# Reading a minibinder's interface with methylmalonyl-CoA mutase

The target is methylmalonyl-CoA mutase, a vitamin B12-dependent enzyme, though our sequence may cover just one domain. The site combines a helical face with several neighbouring loops, and a 94-residue minibinder lays its second and third helices across it. All structures and binding outcomes here are computed, not measured.

Target: MNRPIRVLIAKVGLDGHDRGAKVIASFLRDAGMEVIYSGLRQTPQMVVNTALQEDVDVIGVSILSGAHMTVFSKLIELLKEKGMTDVLLTGGGIIPDADMKKLNEMGVGKLFIPGTNTDEVIDYIRKWVETNRPA

Starting binder: GYREELERTKREIRRAKKEYERKLAEAPKSEYKRIIDEFNREMKRLNHEIVRIGREVRETGAEEEVSEEDLYEAYVLLYNVFSDVLEDYLRRRQ

A model of the two together, with the target as the first chain:
Amino acid sequence: MNRPIRVLIAKVGLDGHDRGAKVIASFLRDAGMEVIYSGLRQTPQMVVNTALQEDVDVIGVSILSGAHMTVFSKLIELLKEKGMTDVLLTGGGIIPDADMKKLNEMGVGKLFIPGTNTDEVIDYIRKWVETNRPA
Amino acid sequence: GYREELERTKREIRRAKKEYERKLAEAPKSEYKRIIDEFNREMKRLNHEIVRIGREVRETGAEEEVSEEDLYEAYVLLYNVFSDVLEDYLRRRQ
Repeated sequence: MNRPIRVLIAKVGLDGHDRGAKVIASFLRDAGMEVIYSGLRQTPQMVVNTALQEDVDVIGVSILSGAHMTVFSKLIELLKEKGMTDVLLTGGGIIPDADMKKLNEMGVGKLFIPGTNTDEVIDYIRKWVETNRPA
Repeated sequence: GYREELERTKREIRRAKKEYERKLAEAPKSEYKRIIDEFNREMKRLNHEIVRIGREVRETGAEEEVSEEDLYEAYVLLYNVFSDVLEDYLRRRQ
């Protein structure tokens, strides 16, 4: 890797559960990634605008509120509108298996559940960026 | 019943937090990867248990016994325990 991977970690909507997002951010930083944490209660538009302004490689969304289908659908729509289809949209939190499959079919990357090895998350991000965002 | 199964799952989640925080406190750093791998497997198992309970409640019409709100609270508990132990691991390995 000839430059640090830049990751935006976001909490979208009225979800106030930020503990896991901060933990994941720490693991990614330890792996040598540059991590931007947008804070709580972001809208999809705010997330995409930040991702554009910061020229991120990855958007990781942590969501527990149950609004994941709406949030991820809007994010995909916005990324397409801005010509940002080379940015990885991934995430985790409370997302049912059936919804993960639907989201993957829409173009959302791998989604992670509690218990996913953090090395697996890091490796997935590195591989995706290496393939889709060459320096 | 499903209420009892969910409460047992929640007790297992709380027990896992105590057990794995203790394991990390007592073990040499060379063991941390093994301990965290074991913890991750336990978290996945407990996640799938909540999923199974939810599926069976819906299939049998037992929503008055275990509501969607009850399932959500169990998921939040699991997510918080997962985060707490990983945070403890990050702090200790530095």

Each variant is one swap in the best design so far and is compared with it. Only swaps described as kept carry forward.

## N to Y at position 40

The binder's N40, on helix 2, rests against target G115. The predicted call for tyrosine: no real difference. The ring extends along the target loop to T116 and N117 and hydrogen-bonds to T118, added contact that brings no evident benefit.

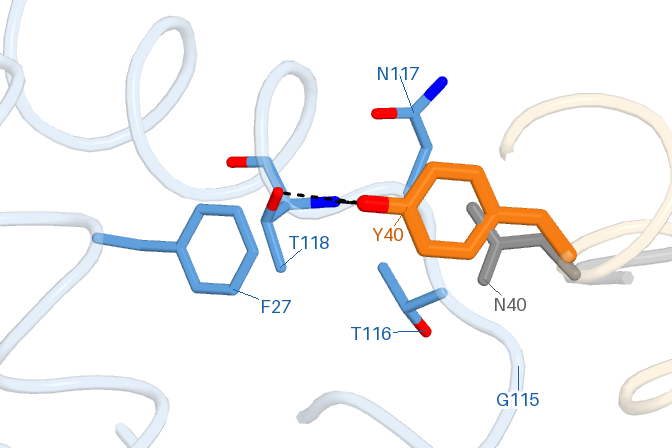
N to Y at position 40 near target G115 to T118, with the old side chain gray, the new one orange and target residues blue. Dashes in these pictures mark polar contacts in a single prediction; the discussion ignores those that don't recur across predictions.

## D to N at position 84

D84, on binder helix 3, forms a salt bridge with target R19. If asparagine is engineered in, the target is expected to find an essentially unchanged partner. The amide still hydrogen-bonds to R19, which may compensate for the lost charge.

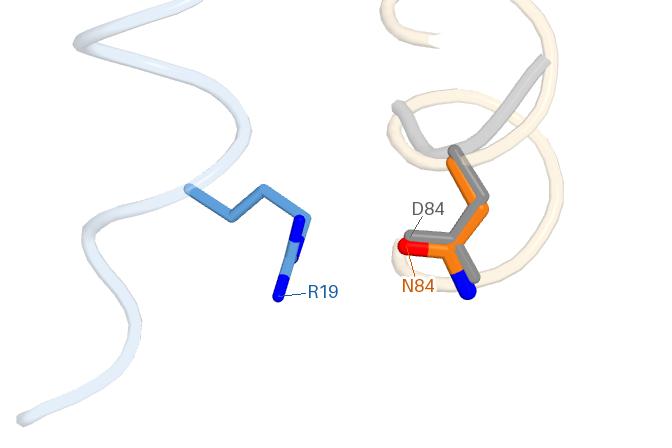
D to N at position 84, beside target R19.

## V to Y at position 76

V76, on binder helix 3, touches target I94. If we introduce tyrosine, predicted binding stays steady. The ring reaches target H17 and L64 instead, hydrogen-bonding to the histidine, in what looks like an even trade.

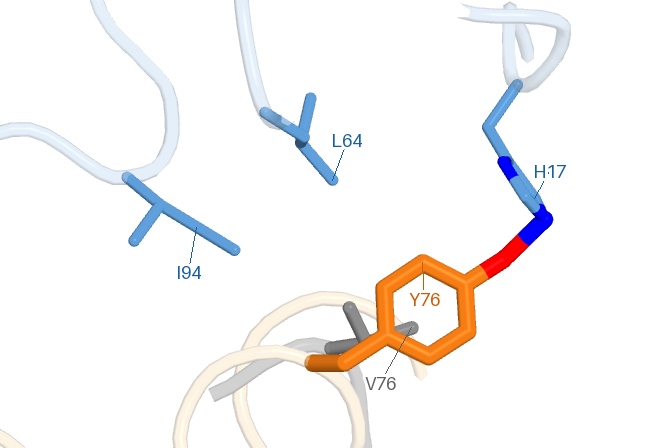
V to Y at position 76, with target H17, L64 and I94.

## N to R at position 47

N47, on binder helix 2, only grazes target I113 and P114. Arginine is predicted to make a far tighter binder, and the swap is kept. It lies against both residues and forms a salt bridge with target D97, while binder F82 gains contact with target F112 and I113. Arginine probably suits the spot because its long stem covers the loop while delivering a positive charge to the acid.

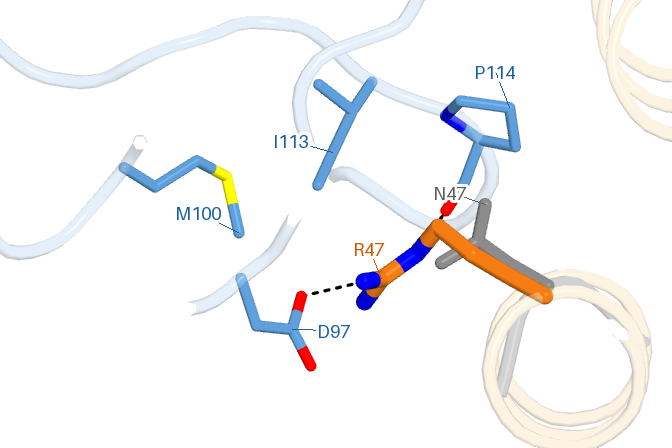
N to R at position 47, with target D97, I113 and P114.

## K to R at position 44

K44, on binder helix 2, brushes target P114 and G115. With arginine introduced, computed affinity holds steady. A hydrogen bond forms to the G115 backbone, perhaps offset by the loss of binder E87's salt bridge to target R19.

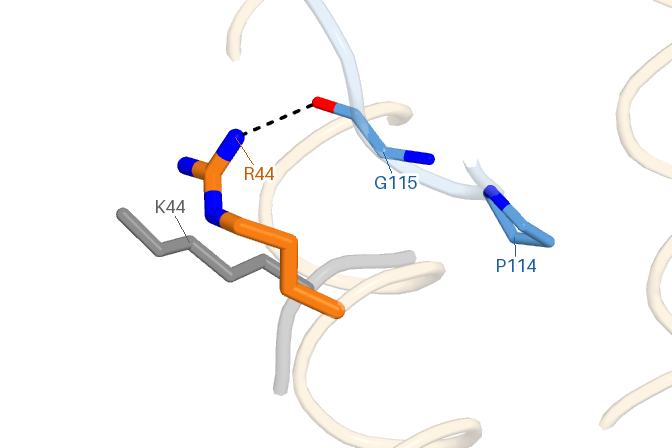
K to R at position 44, beside target P114 and G115.

## F to M at position 82

F82, on binder helix 3, lies along the target loop from F112 to T116. The predicted call for methionine: far worse. It retains only P114, suggesting that a slim, flexible chain cannot replace the ring's broad face.

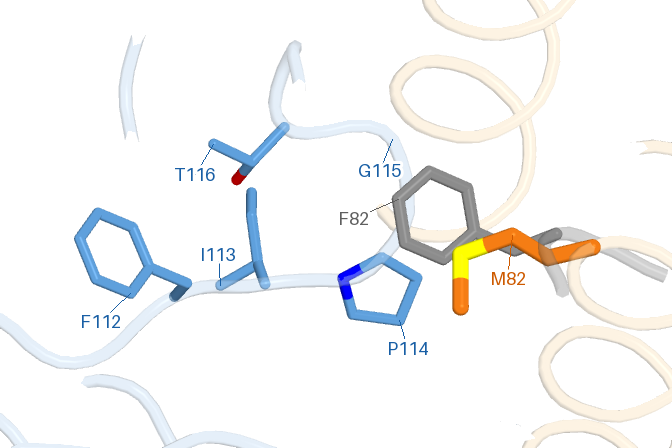
F to M at position 82, against target F112 to T116.

## F to L at position 82

We start again from the binder's F82 and its grip on that loop. Engineer in leucine, and the target is expected to find a much looser partner. Leucine reaches only target P114 and G115, so hydrophobicity alone seems insufficient.

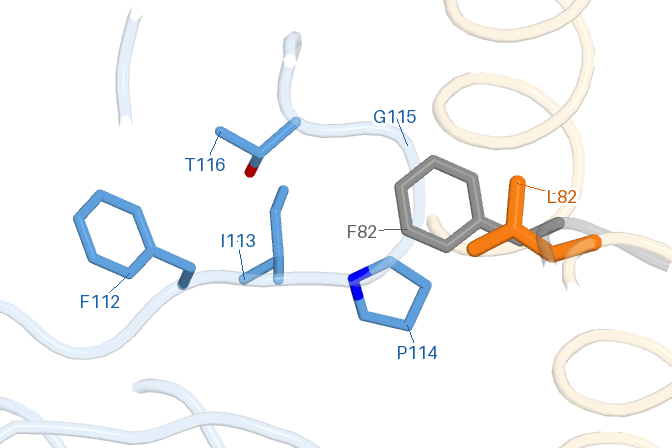
F to L at position 82, against target F112 to T116.

## L to W at position 78

L78, on binder helix 3, sits against target P114. If we introduce tryptophan, we see much looser predicted binding. The complex cannot be modelled reliably, so there are no new contacts to read. The indole may simply be too bulky.

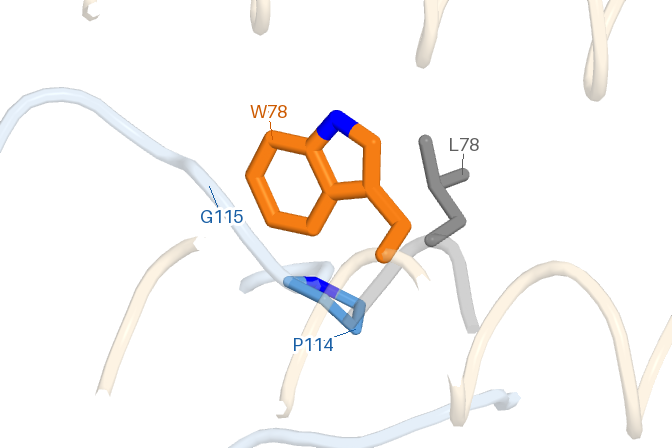
L to W at position 78, with target P114 and G115.

## V to E at position 51

V51, on binder helix 2, makes no consistent contact with the target. Glutamate is predicted to make a tighter binder, and it is kept. It lands near target D97, where like charges should repel, so its own contacts do not explain the gain. A new hydrogen bond from binder H48 to D97 may contribute.

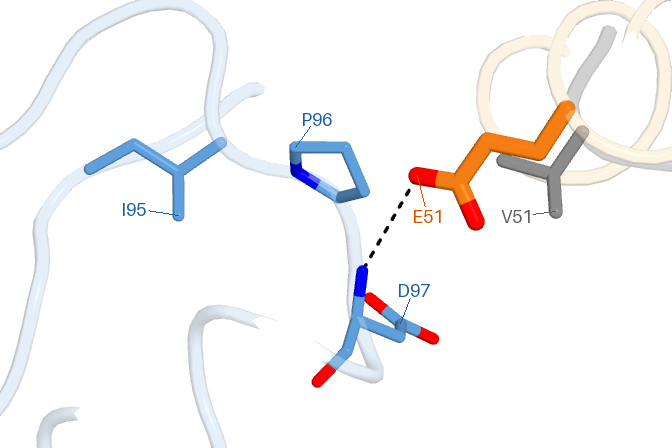
V to E at position 51, near target I95, P96 and D97.

## N to Y at position 80

N80, on binder helix 3, just reaches target R19. With tyrosine in place, modelled affinity hardly moves. The ring meets R19 and hydrogen-bonds to target H17, but binder S83 loses touch with R19, possibly cancelling any benefit.

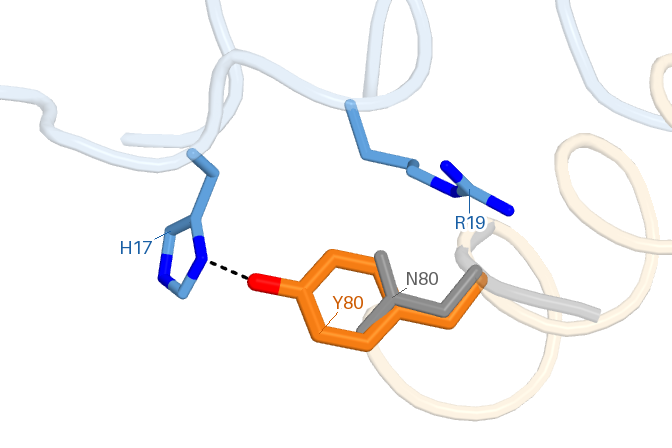
N to Y at position 80, with target H17 and R19.

## R to N at position 47

The binder's R47 pairs with target D97, covers I113 and P114, and hydrogen-bonds to the P114 backbone. The predicted call for returning to asparagine: far worse. Only the I113 contact survives, supporting the idea that this position needs reach and positive charge.

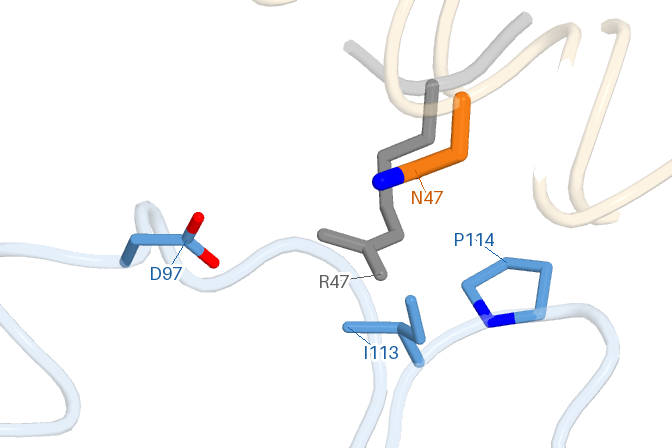
R to N at position 47, with target D97, I113 and P114.

## S to L at position 83

S83, on binder helix 3, touches only target R19. If leucine is engineered in, the target is expected to find a tighter partner, and this swap is kept. Leucine adds target G20, V23 and F112, probably filling a hydrophobic recess between helix and loop that the small, polar serine leaves open.

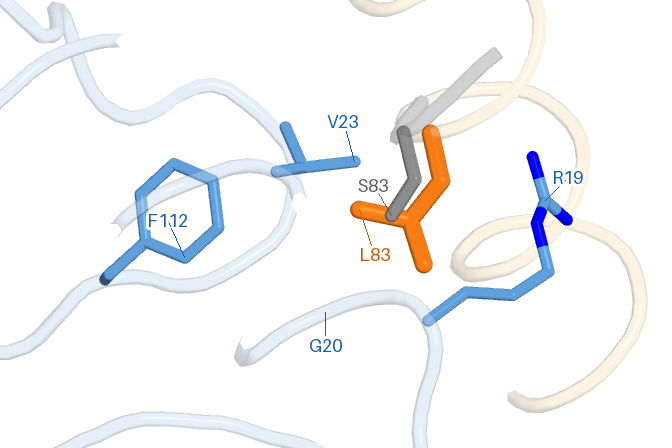
S to L at position 83, among target R19, G20, V23 and F112.

## D to T at position 84

The binder's D84 still pairs with target R19. If we introduce threonine, predicted binding stays level. As with asparagine, a hydrogen bond replaces the salt bridge, so the charge appears dispensable.

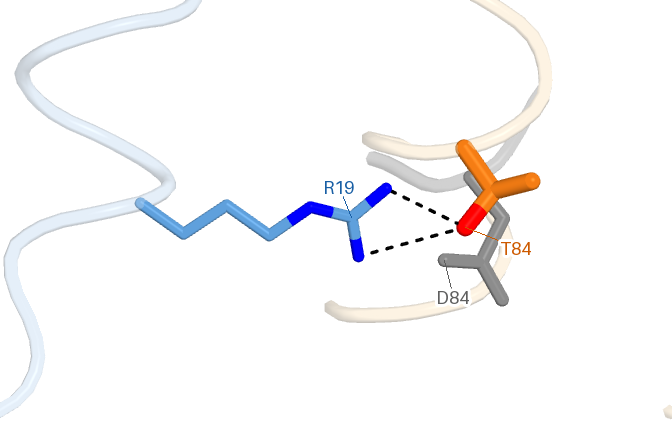
D to T at position 84, beside target R19.

## F to V at position 82

The binder's F82 now covers target F112 to G115. Valine is predicted to make a looser binder than the best design so far. It touches only P114, and binder L83 loses target F112 as well. Again, the missing ring is the likely cause.

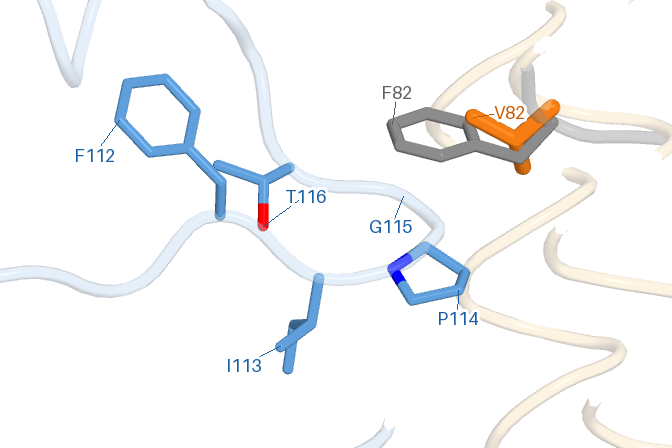
F to V at position 82, against target F112 to T116.

## V to M at position 76

The binder's V76 now only skims target I94. With methionine introduced, computed affinity holds steady. The longer chain settles against target L64 and I94, but as with tyrosine, extra reach here seems to matter little.

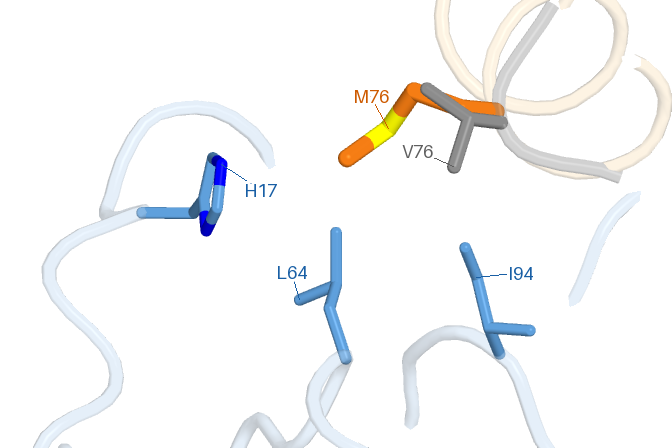
V to M at position 76, with target H17, L64 and I94.

## H to R at position 48

H48, on binder helix 2, hydrogen-bonds to target D97. The predicted call for arginine: about the same. It makes a salt bridge to D97, which may add little because binder R47 already supplies one.

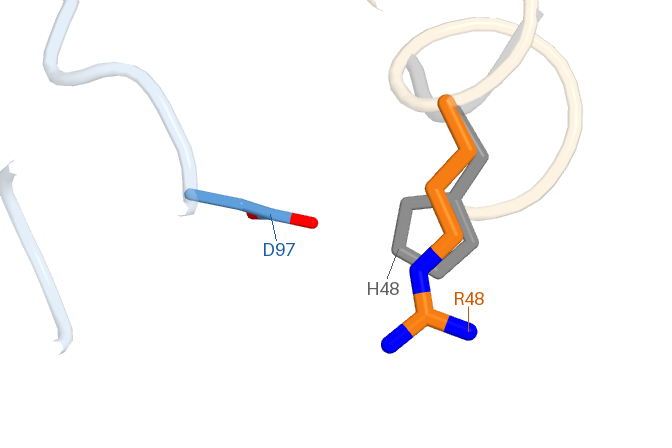
H to R at position 48, beside target D97.

## L to Y at position 83

The binder's L83 nestles among target R19, G20, V23 and F112. Engineer in tyrosine, and the target is expected to find a looser partner. The ring gives up R19 for target I24, while binder Y79 loses target I94 and P114. The larger side chain probably disturbs the packing nearby.

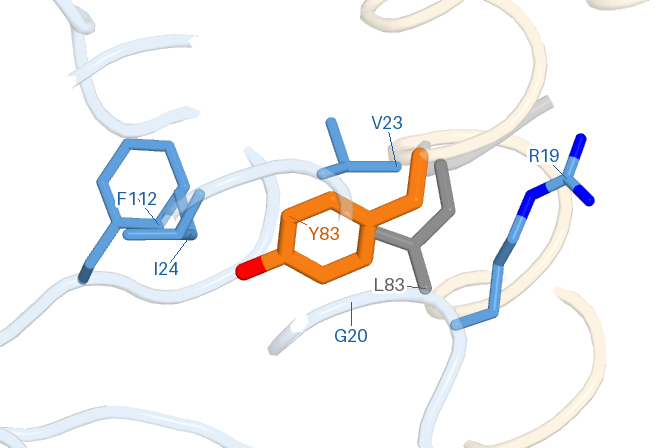
L to Y at position 83, among target R19, G20, V23, I24 and F112.

## Y to M at position 89

Y89, late in binder helix 3, leans on target F27. If we introduce methionine, we see looser predicted binding. It still touches F27, but may match that ring less well than another aromatic does. Contacts also slip elsewhere, including binder K33's salt bridge to target D119.

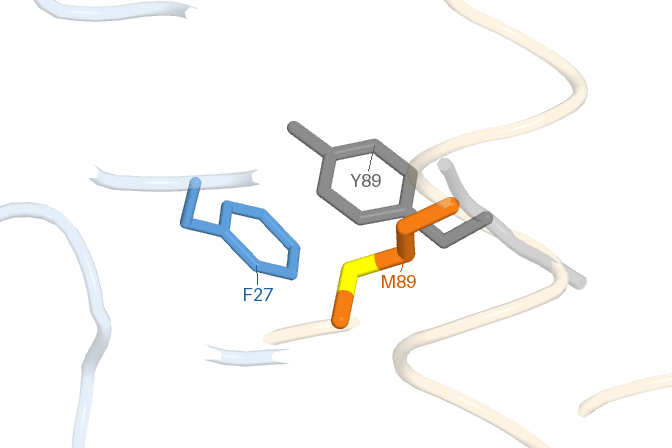
Y to M at position 89, beside target F27.

## F to Y at position 82

The binder's F82 spans target F112 to G115. Tyrosine is predicted to make the binder neither tighter nor looser. It preserves those contacts and adds hydrogen bonds to the backbone of target I113 and T116. The ring seems to be what counts, with the new bonds perhaps just repaying the cost of burying a hydroxyl.

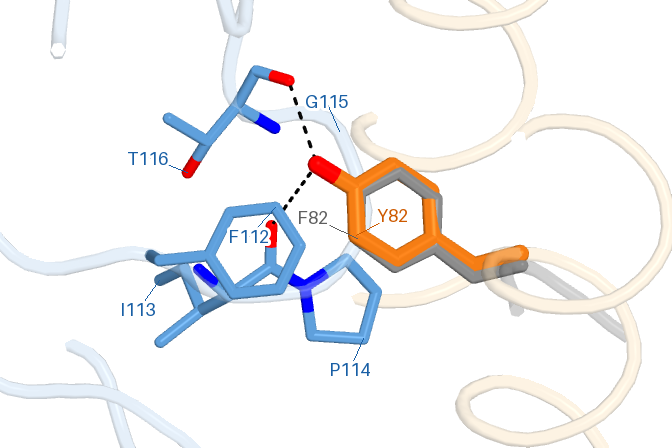
F to Y at position 82, against target F112 to T116.

## The best design and what the target wants

The best design overall carries N to R at position 47, V to E at position 51 and S to L at position 83. It is predicted to bind far better than the start, with a confidently modelled interface.

Final binder: GYREELERTKREIRRAKKEYERKLAEAPKSEYKRIIDEFNREMKRLRHEIERIGREVRETGAEEEVSEEDLYEAYVLLYNVFLDVLEDYLRRRQ

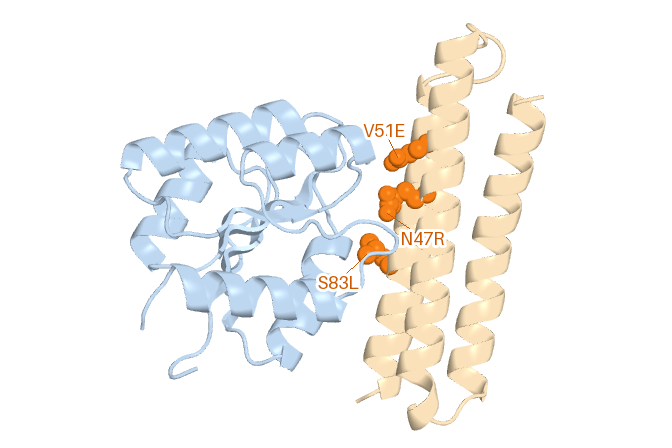
The final complex, with the target pale blue, the binder pale orange and side chains that differ from the start as orange spheres.

The predictions favor a binder that holds the target's F112 to G115 loop from both helices. On helix 2, that means arginine at 47, crossing target P114 to reach D97. Glutamate at 51 also helps, for uncertain reasons. On helix 3, they favor phenylalanine or tyrosine at 82, leucine at 78 and 83, and tyrosine at 89 against target F27. Binder Y72, Y75 and Y79 cover target I94, though no variant tests them.

The predictions argue against shortening 47 to asparagine, removing the ring at 82 or 89, and putting a bulky aromatic at 78 or 83. Binder positions 40, 44, 48, 76, 80 and 84 tolerate the swaps tried, but new contacts there bring no clear gain in predicted affinity.